Q: What surface does the nanobody cover on its target, a toxin from Verrucomicrobiales? Here are the sequences.

Target: MTFRLSHAALEDLQSIDDYTVQTWDAEQADRYLAMIWATFERIAKHPTRWRIRADLHQDCRICFSGRHAILYRLQDGAIEIARVLHDAMDFPVHASDLFQGHE

Starting nanobody: DVQLQESGGGLVQAGGSLRLSCAASGSSDLFFVMGWWRQAPGKEREFVARITLLGVPHLADSVKGRFTISIDSAENTLALQMNRLKPEDTAVYYCFARDYGGYWGQGTQVTVSS

This is the structural model for those sequences.
């Protein structure tokens, strides 16, 4: 199955990269993002393996990678990666616009 | 499978410039991070520059102010503009893209003569 990243998920990844580079270095940031990216590929291979979080959205699924939660859904035979949030975040607060369409 | 193809290496005098390019083929999908690493003879591979899909660059301290990394959206290629080259910049330069644990090109030689 193919996957795509929402704009919000791209911004989440950029924030993770910025933080990790500043906190450690570029090499560590690269390894951490590689782990997250590999998890996207595992989601694409097993789209229904991970738990549904209906409290966030009826179509929402969650998969953890390192210290981050990957929020995604299945739509029209594809996967949308909606957000990549730190596991310490309050998911309902940060996912209020999850899967909402914008122009 | 993804293949990365570097070009633009060569021999240049100190103070000169080179522009390296890297084209990705085999997959049309995006990589979140693309960049350049280099390896001089007898040394470990070292980071040079990287850029994210949102266009945010990061450069090693040793090349800041001299090198610029960019993505050419019209050509869908990664570029490294290297200005004011020094003999210590002599190395094989490898293109790098993060997908499926990472992809590397075969490398292009850059030689800077004094």
């Amino acid at each position: 199955m193919t996957f795509r990243l929402s704009h919000a998920a791209l911004e989440d990844l950029q924030s993770i990269d910025d933080y990790t580079v500043q906190t450690w270095d570029a090499e560590q940031a690269d390894r951490y993002l590689a782990m997250i990216w590999a998890t996207f590929e595992r989601i694409a291979k097993h789209p229904t393996r991970w738990r549904i979080r209906a409290d966030l959205h009826q179509d929402c699924r969650i998969c953890f990678s390192g210290r981050h939660a990957i929020l995604y859904r299945l739509q029209d035979g594809a996967i949308e990666i909606a957000r990549v949030l730190h596991d310490a975040m309050d998911f309902p607060v940060h996912a209020s616009d999850l899967f909402q369409g914008h122009e | 499978d993804v293949q990365l193809q570097e070009s633009g290496g060569g021999l240049v005098q100190a103070g000169g410039s080179l522009r390296l390019s890297c084209a990705a083929s085999g997959s049309s999908d995006l990589f979140f991070v693309m960049g350049w690493w280099r390896q001089a003879p007898g040394k470990e591979r070292e980071f040079v520059a990287r850029i994210t899909l949102l266009g945010v660059p990061h450069l090693a301290d040793s090349v800041k102010g001299r090198f610029t990394i960019s993505i050419d959206s019209a050509e869908n290629t990664l570029a490294l503009q290297m200005n004011r080259l020094k003999p210590e910049d002599t190395a094989v330069y490898y293109c790098f893209a993060r997908d499926y644990g990472g992809y590397w090109g075969q490398g292009t030689q850059v030689t800077v003569s004094s």

A: It covers a helical face running from the target's Leu10 to Glu41, where hydrophobic side chains lie among acidic ones. Every structure and binding effect here is computed, not measured. Numbering is sequential along each chain, with no antibody scheme.

Q: Mutations are in the binder, and each mutant is compared with the parent sequence, the best so far. What comes of p.Leu30Tyr, p.Phe32Tyr and p.Arg50Lys? In CDR1, Leu30 grazes the target's Trp37, while Phe32 lies against its Leu13, Gln14, Leu33 and Trp37. In CDR2, Arg50 forms a salt bridge with target Asp17 and touches Ala26.

A: The mutant scores below the parent sequence and has no reliable pose. A hydroxyl may suit Phe32's largely hydrophobic site poorly, or lysine may replace arginine imperfectly, but the effects cannot be separated.

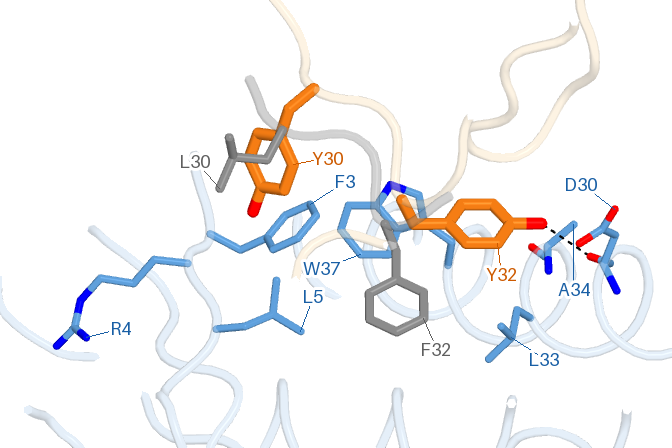
Mutations p.Phe32Tyr and p.Leu30Tyr near target Asp30, Leu33 and Trp37, with old side chains gray, new ones orange and target residues blue. Only one of the repeated predictions is pictured each time, with dashes for its possible hydrogen bonds; some don't hold up in repeat predictions, and the text doesn't count them.

Q: What about p.Arg50Met with p.Leu54Tyr? Arg50 pairs with target Asp17, and Leu54, also in CDR2, rests on target Leu10 and Gln14.

A: This pair is strongly disfavored by the calculation, and its placement is uncertain. Methionine cannot form a salt bridge, a plausible cost on an acidic surface, though the bulkier tyrosine may contribute.

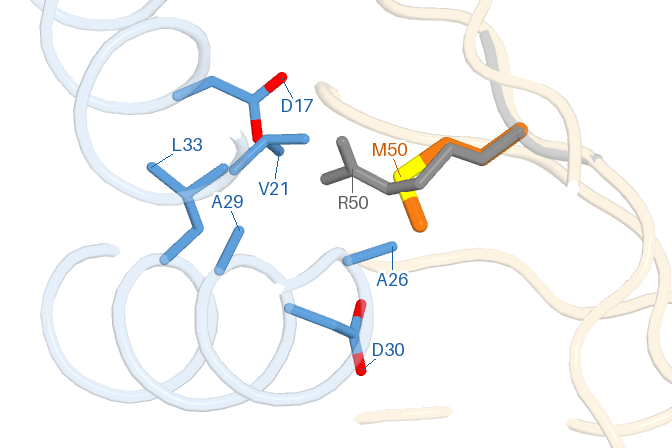
Mutation p.Arg50Met, overlaid on the parent pose, near target Asp17, Ala26 and Asp30.

Q: And p.Leu53Ile with p.Asp99Asn? Leu53 in CDR2 contacts target Leu10, and Asp99 in CDR3 lies against target Trp37 and hydrogen-bonds to it.

A: The mutant is predicted to bind much more tightly and becomes the parent sequence. Ile53 only brushes Leu10, and Asn99 stays against Trp37 without the hydrogen bond. The binder's Phe32 gains contact with target Asp17, and its Tyr100 with target Ala38. Removing a negative charge near target Glu41 may help, although neither mutation appears alone.

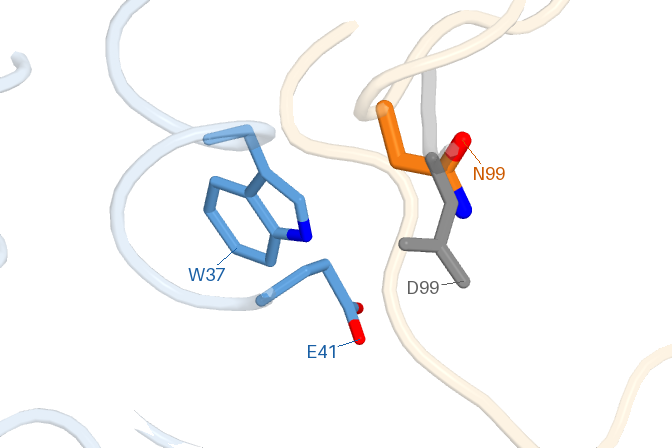
Mutation p.Asp99Asn beside target Trp37 and Glu41.

Q: Thr52 in CDR2 sits against target Gln14 and hydrogen-bonds to it. What does p.Thr52Asp do?

A: It is computed to be highly unfavorable, leaving no dependable model of the complex. Aspartate probably disturbs the Gln14 hydrogen bond while bringing negative charge close to target Asp17.

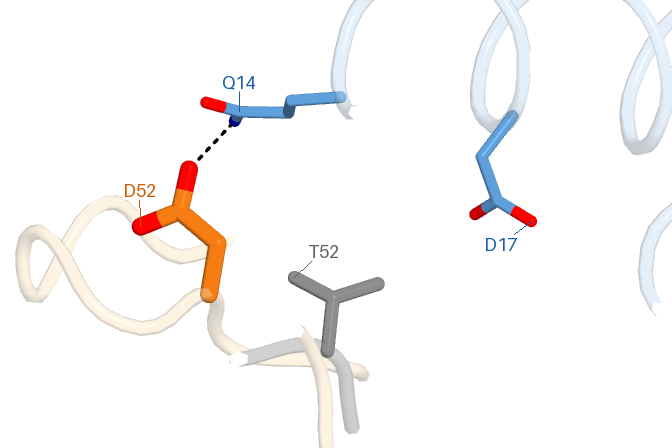
Mutation p.Thr52Asp with target Gln14 and Asp17.

Q: How does p.Tyr100Ser fare? The CDR3 tyrosine currently leans on target Trp37, Ala38 and Glu41.

A: Serine is favored by the calculation and is carried forward. It keeps contact with Trp37 and Ala38 and hydrogen-bonds to Glu41. The ring seems dispensable, and a short side chain may place its hydroxyl better for that carboxylate.

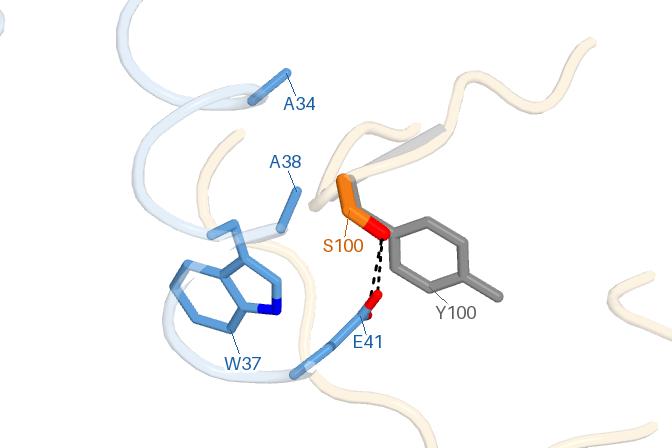
Mutation p.Tyr100Ser among target Ala34, Trp37, Ala38 and Glu41.

Q: Take p.Val33Thr, p.Arg98Val and p.Gly102Arg together. Val33 in CDR1 skims target Asp30. In CDR3, Arg98 now contacts target Asp30 and Ala34, while Gly102 has no lasting contact.

A: This mutant scores above the parent sequence and replaces it. Thr33 still skims Asp30, Val98 contacts Asp30 but not Ala34, and Arg102 forms a salt bridge with Asp30. Position 102 may be a better place from which to offer that aspartate a positive charge, but the credit belongs to the set.

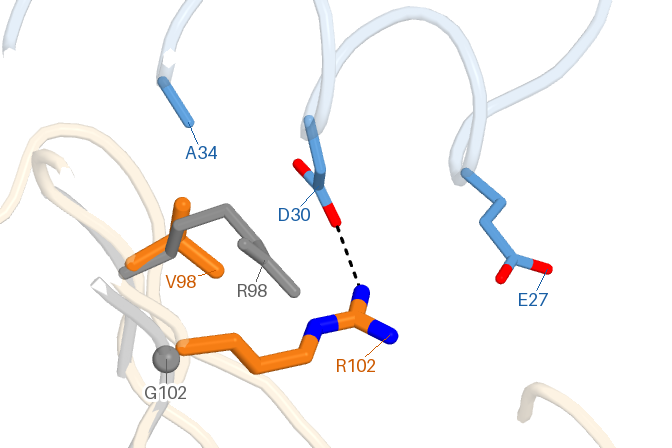
Mutations p.Arg98Val and p.Gly102Arg near target Glu27, Asp30 and Ala34.

Q: What happens with p.Phe32Arg, p.Leu54Glu and p.Ser100Ala? On the target, Phe32 touches Leu13, Asp17, Leu33 and Trp37, Leu54 touches Leu10, Glu11 and Gln14, and Ser100 hydrogen-bonds to Glu41.

A: Binding is predicted to be far weaker, and no pose can be trusted. Each mutation could hurt: arginine puts charge among hydrophobic residues, glutamate approaches the like-charged Glu11, and alanine lacks the hydroxyl that meets Glu41.

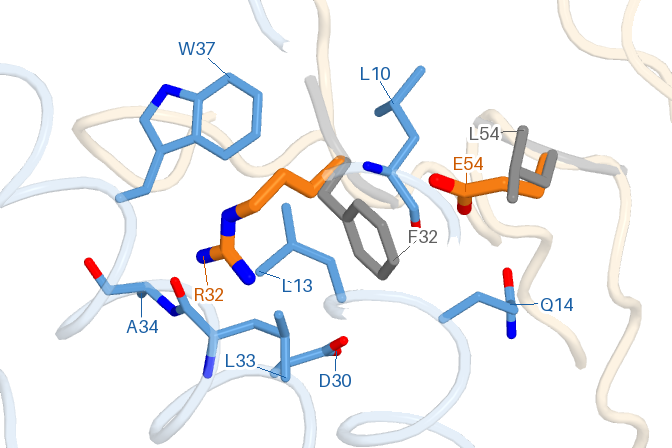
Mutations p.Phe32Arg and p.Leu54Glu, overlaid on the parent pose, near target Leu10, Leu13, Gln14, Leu33 and Trp37.

Q: Ser28 in CDR1 makes no persistent contact with the target. How does p.Ser28Thr compare?

A: It scores level with the parent sequence, which stays. Threonine makes no stable contact either, so its extra methyl group presumably has nothing to meet.

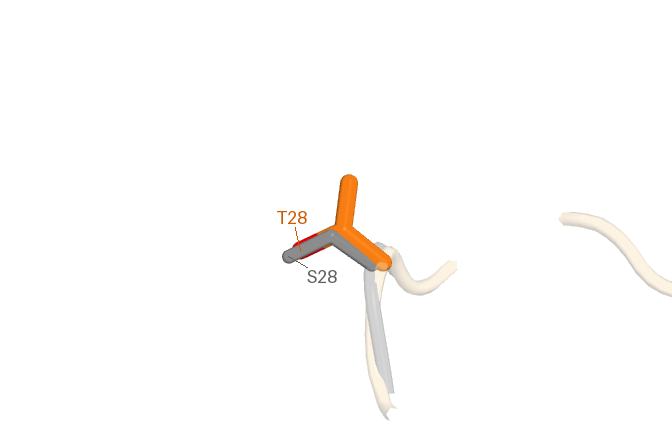
Mutation p.Ser28Thr, with no target residue close enough to draw.

Q: And p.Asp29Ser, at the neighboring position, which also has no regular partner on the target?

A: The calculation is indifferent, so Asp29 remains. Serine stays off the target too, suggesting that this charge is too distant to matter much.

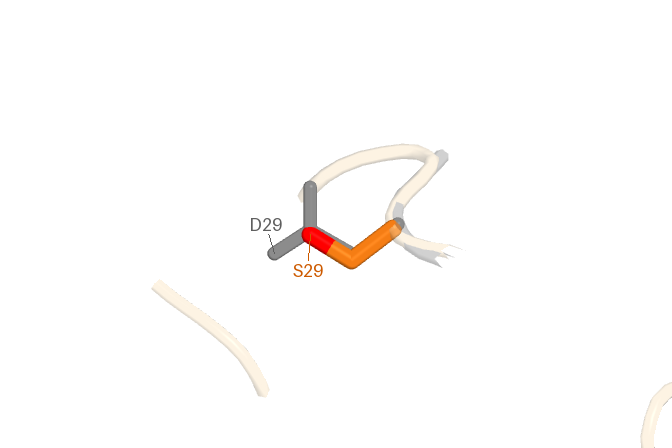
Mutation p.Asp29Ser, with no target residue near enough to show.

Q: Consider p.Phe32Gly, p.Leu54Pro and p.Asn99Leu. Phe32 fills the site between target Leu13, Leu33 and Trp37, Leu54 covers target Leu10, Glu11 and Gln14, and Asn99 rests on target Trp37.

A: The combination scores far below the parent sequence, with no credible binding position. Glycine removes the whole ring, proline may distort CDR2, and leucine removes a polar group. Any of these could be responsible.

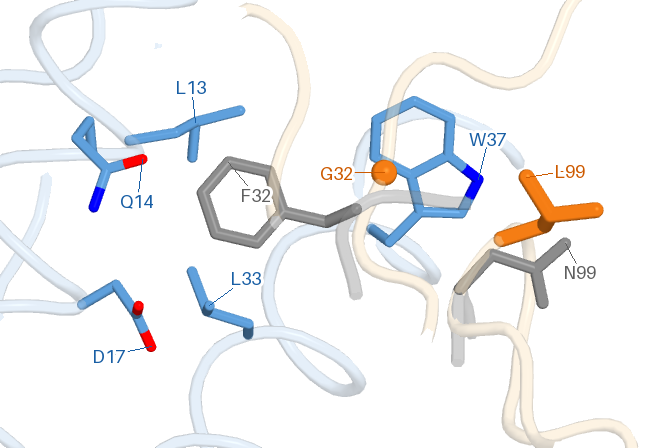
Mutations p.Phe32Gly and p.Asn99Leu near target Leu13, Asp17, Leu33 and Trp37.

Q: What of p.Val56Ala, p.Val98Ile and p.Ser100Ile? Val56 in CDR2 contacts target Gln14, Val98 contacts target Asp30, and Ser100 meets target Trp37, Ala38 and Glu41.

A: Together they are heavily disfavored by the calculation. Ala56 hardly reaches Gln14, while Ile98 adds contact with Ala34. Ile100 keeps serine's neighbors but loses the hydrogen bond to Glu41. That loss and the thinner packing at Gln14 are both plausible causes.

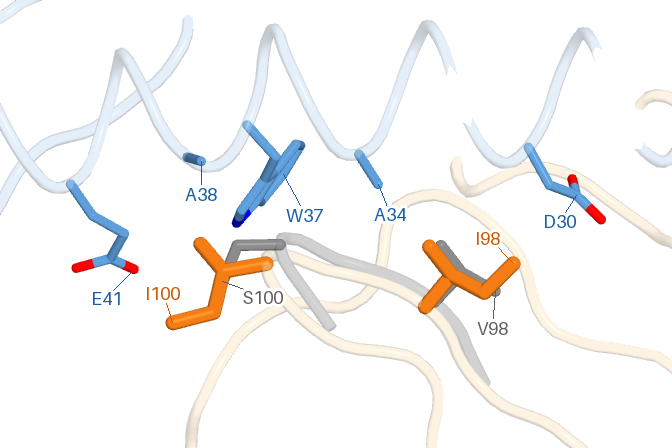
Mutations p.Ser100Ile and p.Val98Ile along target Asp30, Ala34, Trp37, Ala38 and Glu41.

Q: His58 in CDR2 lies against target Val21. What is the effect of p.His58Asn?

A: Predicted binding is about the same, and the parent sequence stands. Asparagine also lies against Val21, so this contact apparently needs no ring.

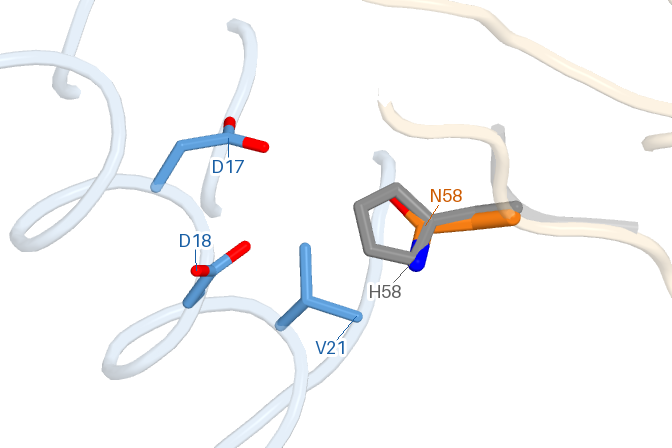
Mutation p.His58Asn near target Asp17, Asp18 and Val21.

Q: The binder's Leu30 now rests on target Trp37. How about p.Leu30Ile?

A: It is computed to be neutral and is not kept. Isoleucine preserves the Trp37 contact, as seems reasonable for a side chain of similar size and character.

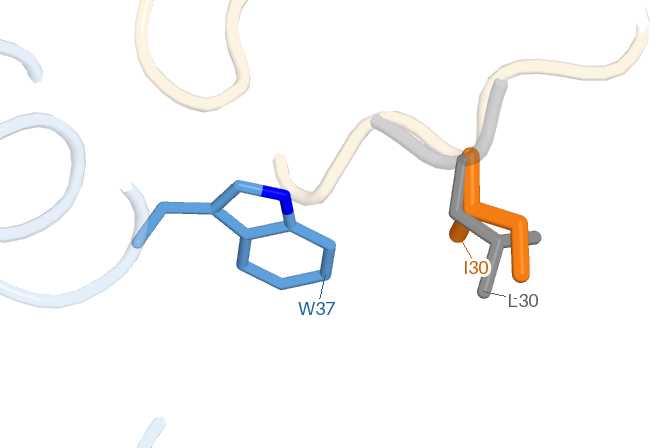
Mutation p.Leu30Ile beside target Trp37.

Q: How do p.Arg50Ile, p.Phe96Tyr and p.Ser100Phe fare? Arg50 now forms salt bridges with target Asp17 and Asp30, Phe96 in CDR3 grazes that Asp30, and Ser100 hydrogen-bonds to target Glu41.

A: The mutant is predicted to bind much more weakly, and its pose is unresolved. Isoleucine cannot pair with the aspartates, and phenylalanine offers Glu41 no side-chain hydrogen bond. These losses are likely contributors, while the role of Tyr96 is unknown.

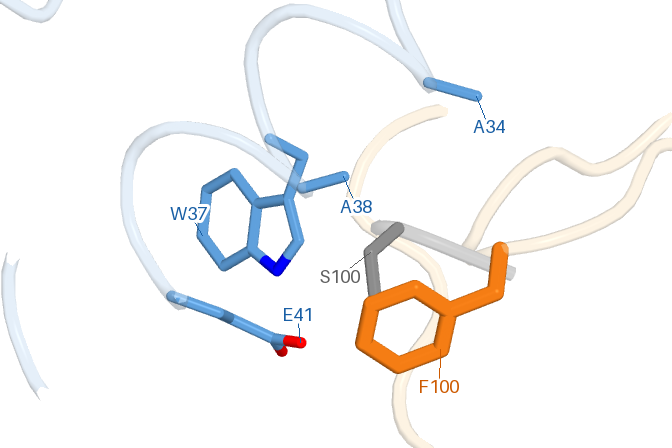
Mutation p.Ser100Phe near target Ala34, Trp37, Ala38 and Glu41.

Q: What about p.Ser100Asn alone, given serine's contacts with target Trp37 and Ala38 and its hydrogen bond to Glu41?

A: It scores on a par with the parent sequence, so serine stays. Asparagine loses the Trp37 contact but still touches Ala38 and hydrogen-bonds to Glu41. A compact hydrogen-bond donor seems to be what suits this position.

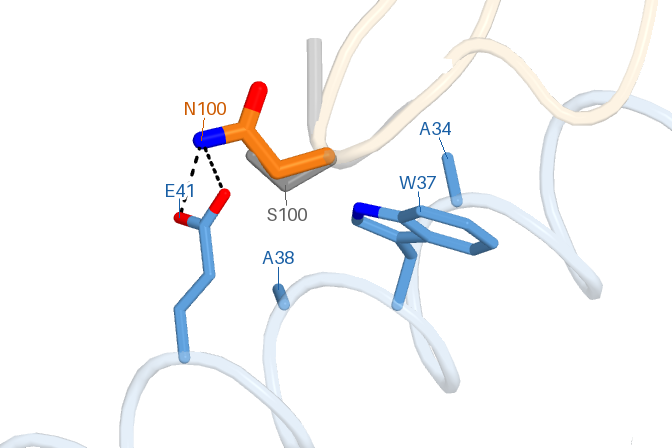
Mutation p.Ser100Asn with target Ala34, Trp37, Ala38 and Glu41.

Q: Suppose p.Pro57Thr accompanies p.His58Asn in CDR2. Pro57 has no consistent target contact, and His58 touches target Val21.

A: The pair is neither favored nor disfavored by the calculation, and is not adopted. Thr57 stays clear of the target and Asn58 keeps Val21. The binder's Phe32 picks up target Gln14 and its Ile53 settles against target Leu10, evidently without net benefit.

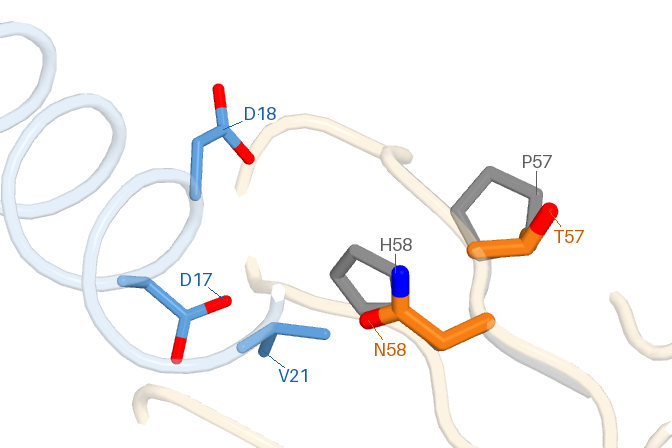
Mutations p.His58Asn and p.Pro57Thr near target Asp17, Asp18 and Val21.

Q: And p.Leu30Asp with p.His58Asn, where the old residues touch target Trp37 and Val21 respectively?

A: Computed binding barely changes, and the parent sequence is retained. Both contacts persist. Since even aspartate is accepted, binder position 30 probably lies at an exposed edge of the interface.

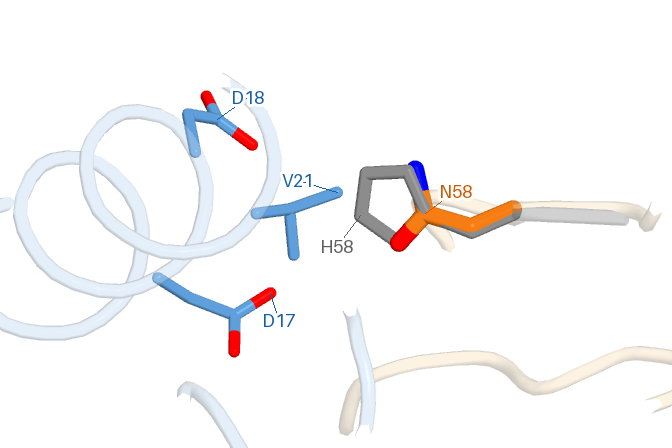
Mutation p.His58Asn alongside target Asp17, Asp18 and Val21.

Q: What comes of p.Leu30Ala, p.Leu54Tyr and p.Ser100Gly? Leu30 touches target Trp37, Leu54 covers target Leu10, Glu11 and Gln14, and Ser100 hydrogen-bonds to target Glu41.

A: This set is computed to be very unfavorable. Ala30 still touches Trp37. Tyr54 trades Leu10 for target His7, keeps Gln14 and hydrogen-bonds to Glu11, while Gly100 loses the Glu41 hydrogen bond and only brushes its surroundings. The binder's Val98 gains target Ala34, but its Arg102 loses the salt bridge with target Asp30. The new contacts apparently fail to repay these losses.

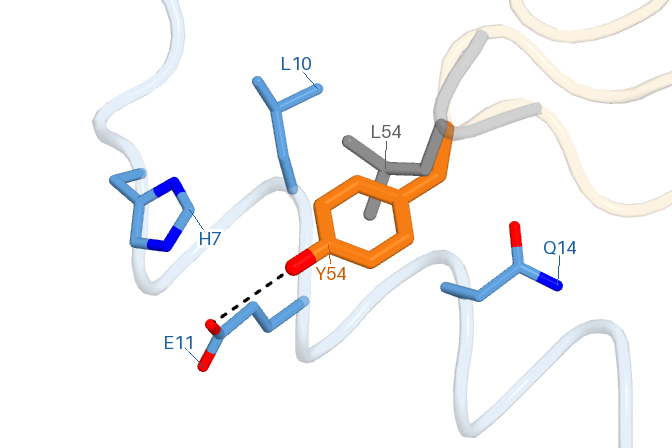
Mutation p.Leu54Tyr near target His7, Leu10, Glu11 and Gln14.

Q: Which design is best overall?

A: It is the one carrying p.Val33Thr, p.Leu53Ile, p.Arg98Val, p.Asp99Asn, p.Tyr100Ser and p.Gly102Arg. It is predicted to bind far more tightly than the starting nanobody, and its interface is modelled with confidence.

Final nanobody: DVQLQESGGGLVQAGGSLRLSCAASGSSDLFFTMGWWRQAPGKEREFVARITILGVPHLADSVKGRFTISIDSAENTLALQMNRLKPEDTAVYYCFAVNSGRYWGQGTQVTVSS

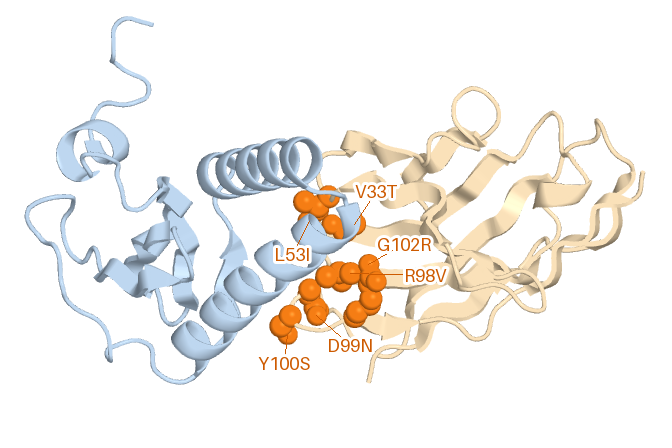
The final complex, with the target pale blue, the binder pale orange and side chains that differ from the start as orange spheres.

Q: What does this target want from a binder?

A: The predictions favor positive or neutral polar groups facing its acids. The binder's Arg50 pairs with target Asp17 and Asp30, its Arg102 with Asp30, and a compact donor at 100, serine or asparagine, with Glu41. Binder Thr52 hydrogen-bonds to target Gln14, and neutral Asn99 rests on target Trp37.

The favored design also has hydrophobic packing, with Phe32 against target Leu13, Leu33 and Trp37, Leu54 against Leu10, and Val56 against Gln14. Its framework Trp37 and Phe47 cover target Glu27 and Ala26, though neither is varied. Binder positions 28, 29, 30, 57 and 58 tolerate some substitution.

The clearest thing to avoid is aspartate at binder position 52. The calculations also argue against replacing Phe32, Arg50 or Leu54, or putting a nonpolar residue at 100, although that evidence comes only from combined mutations.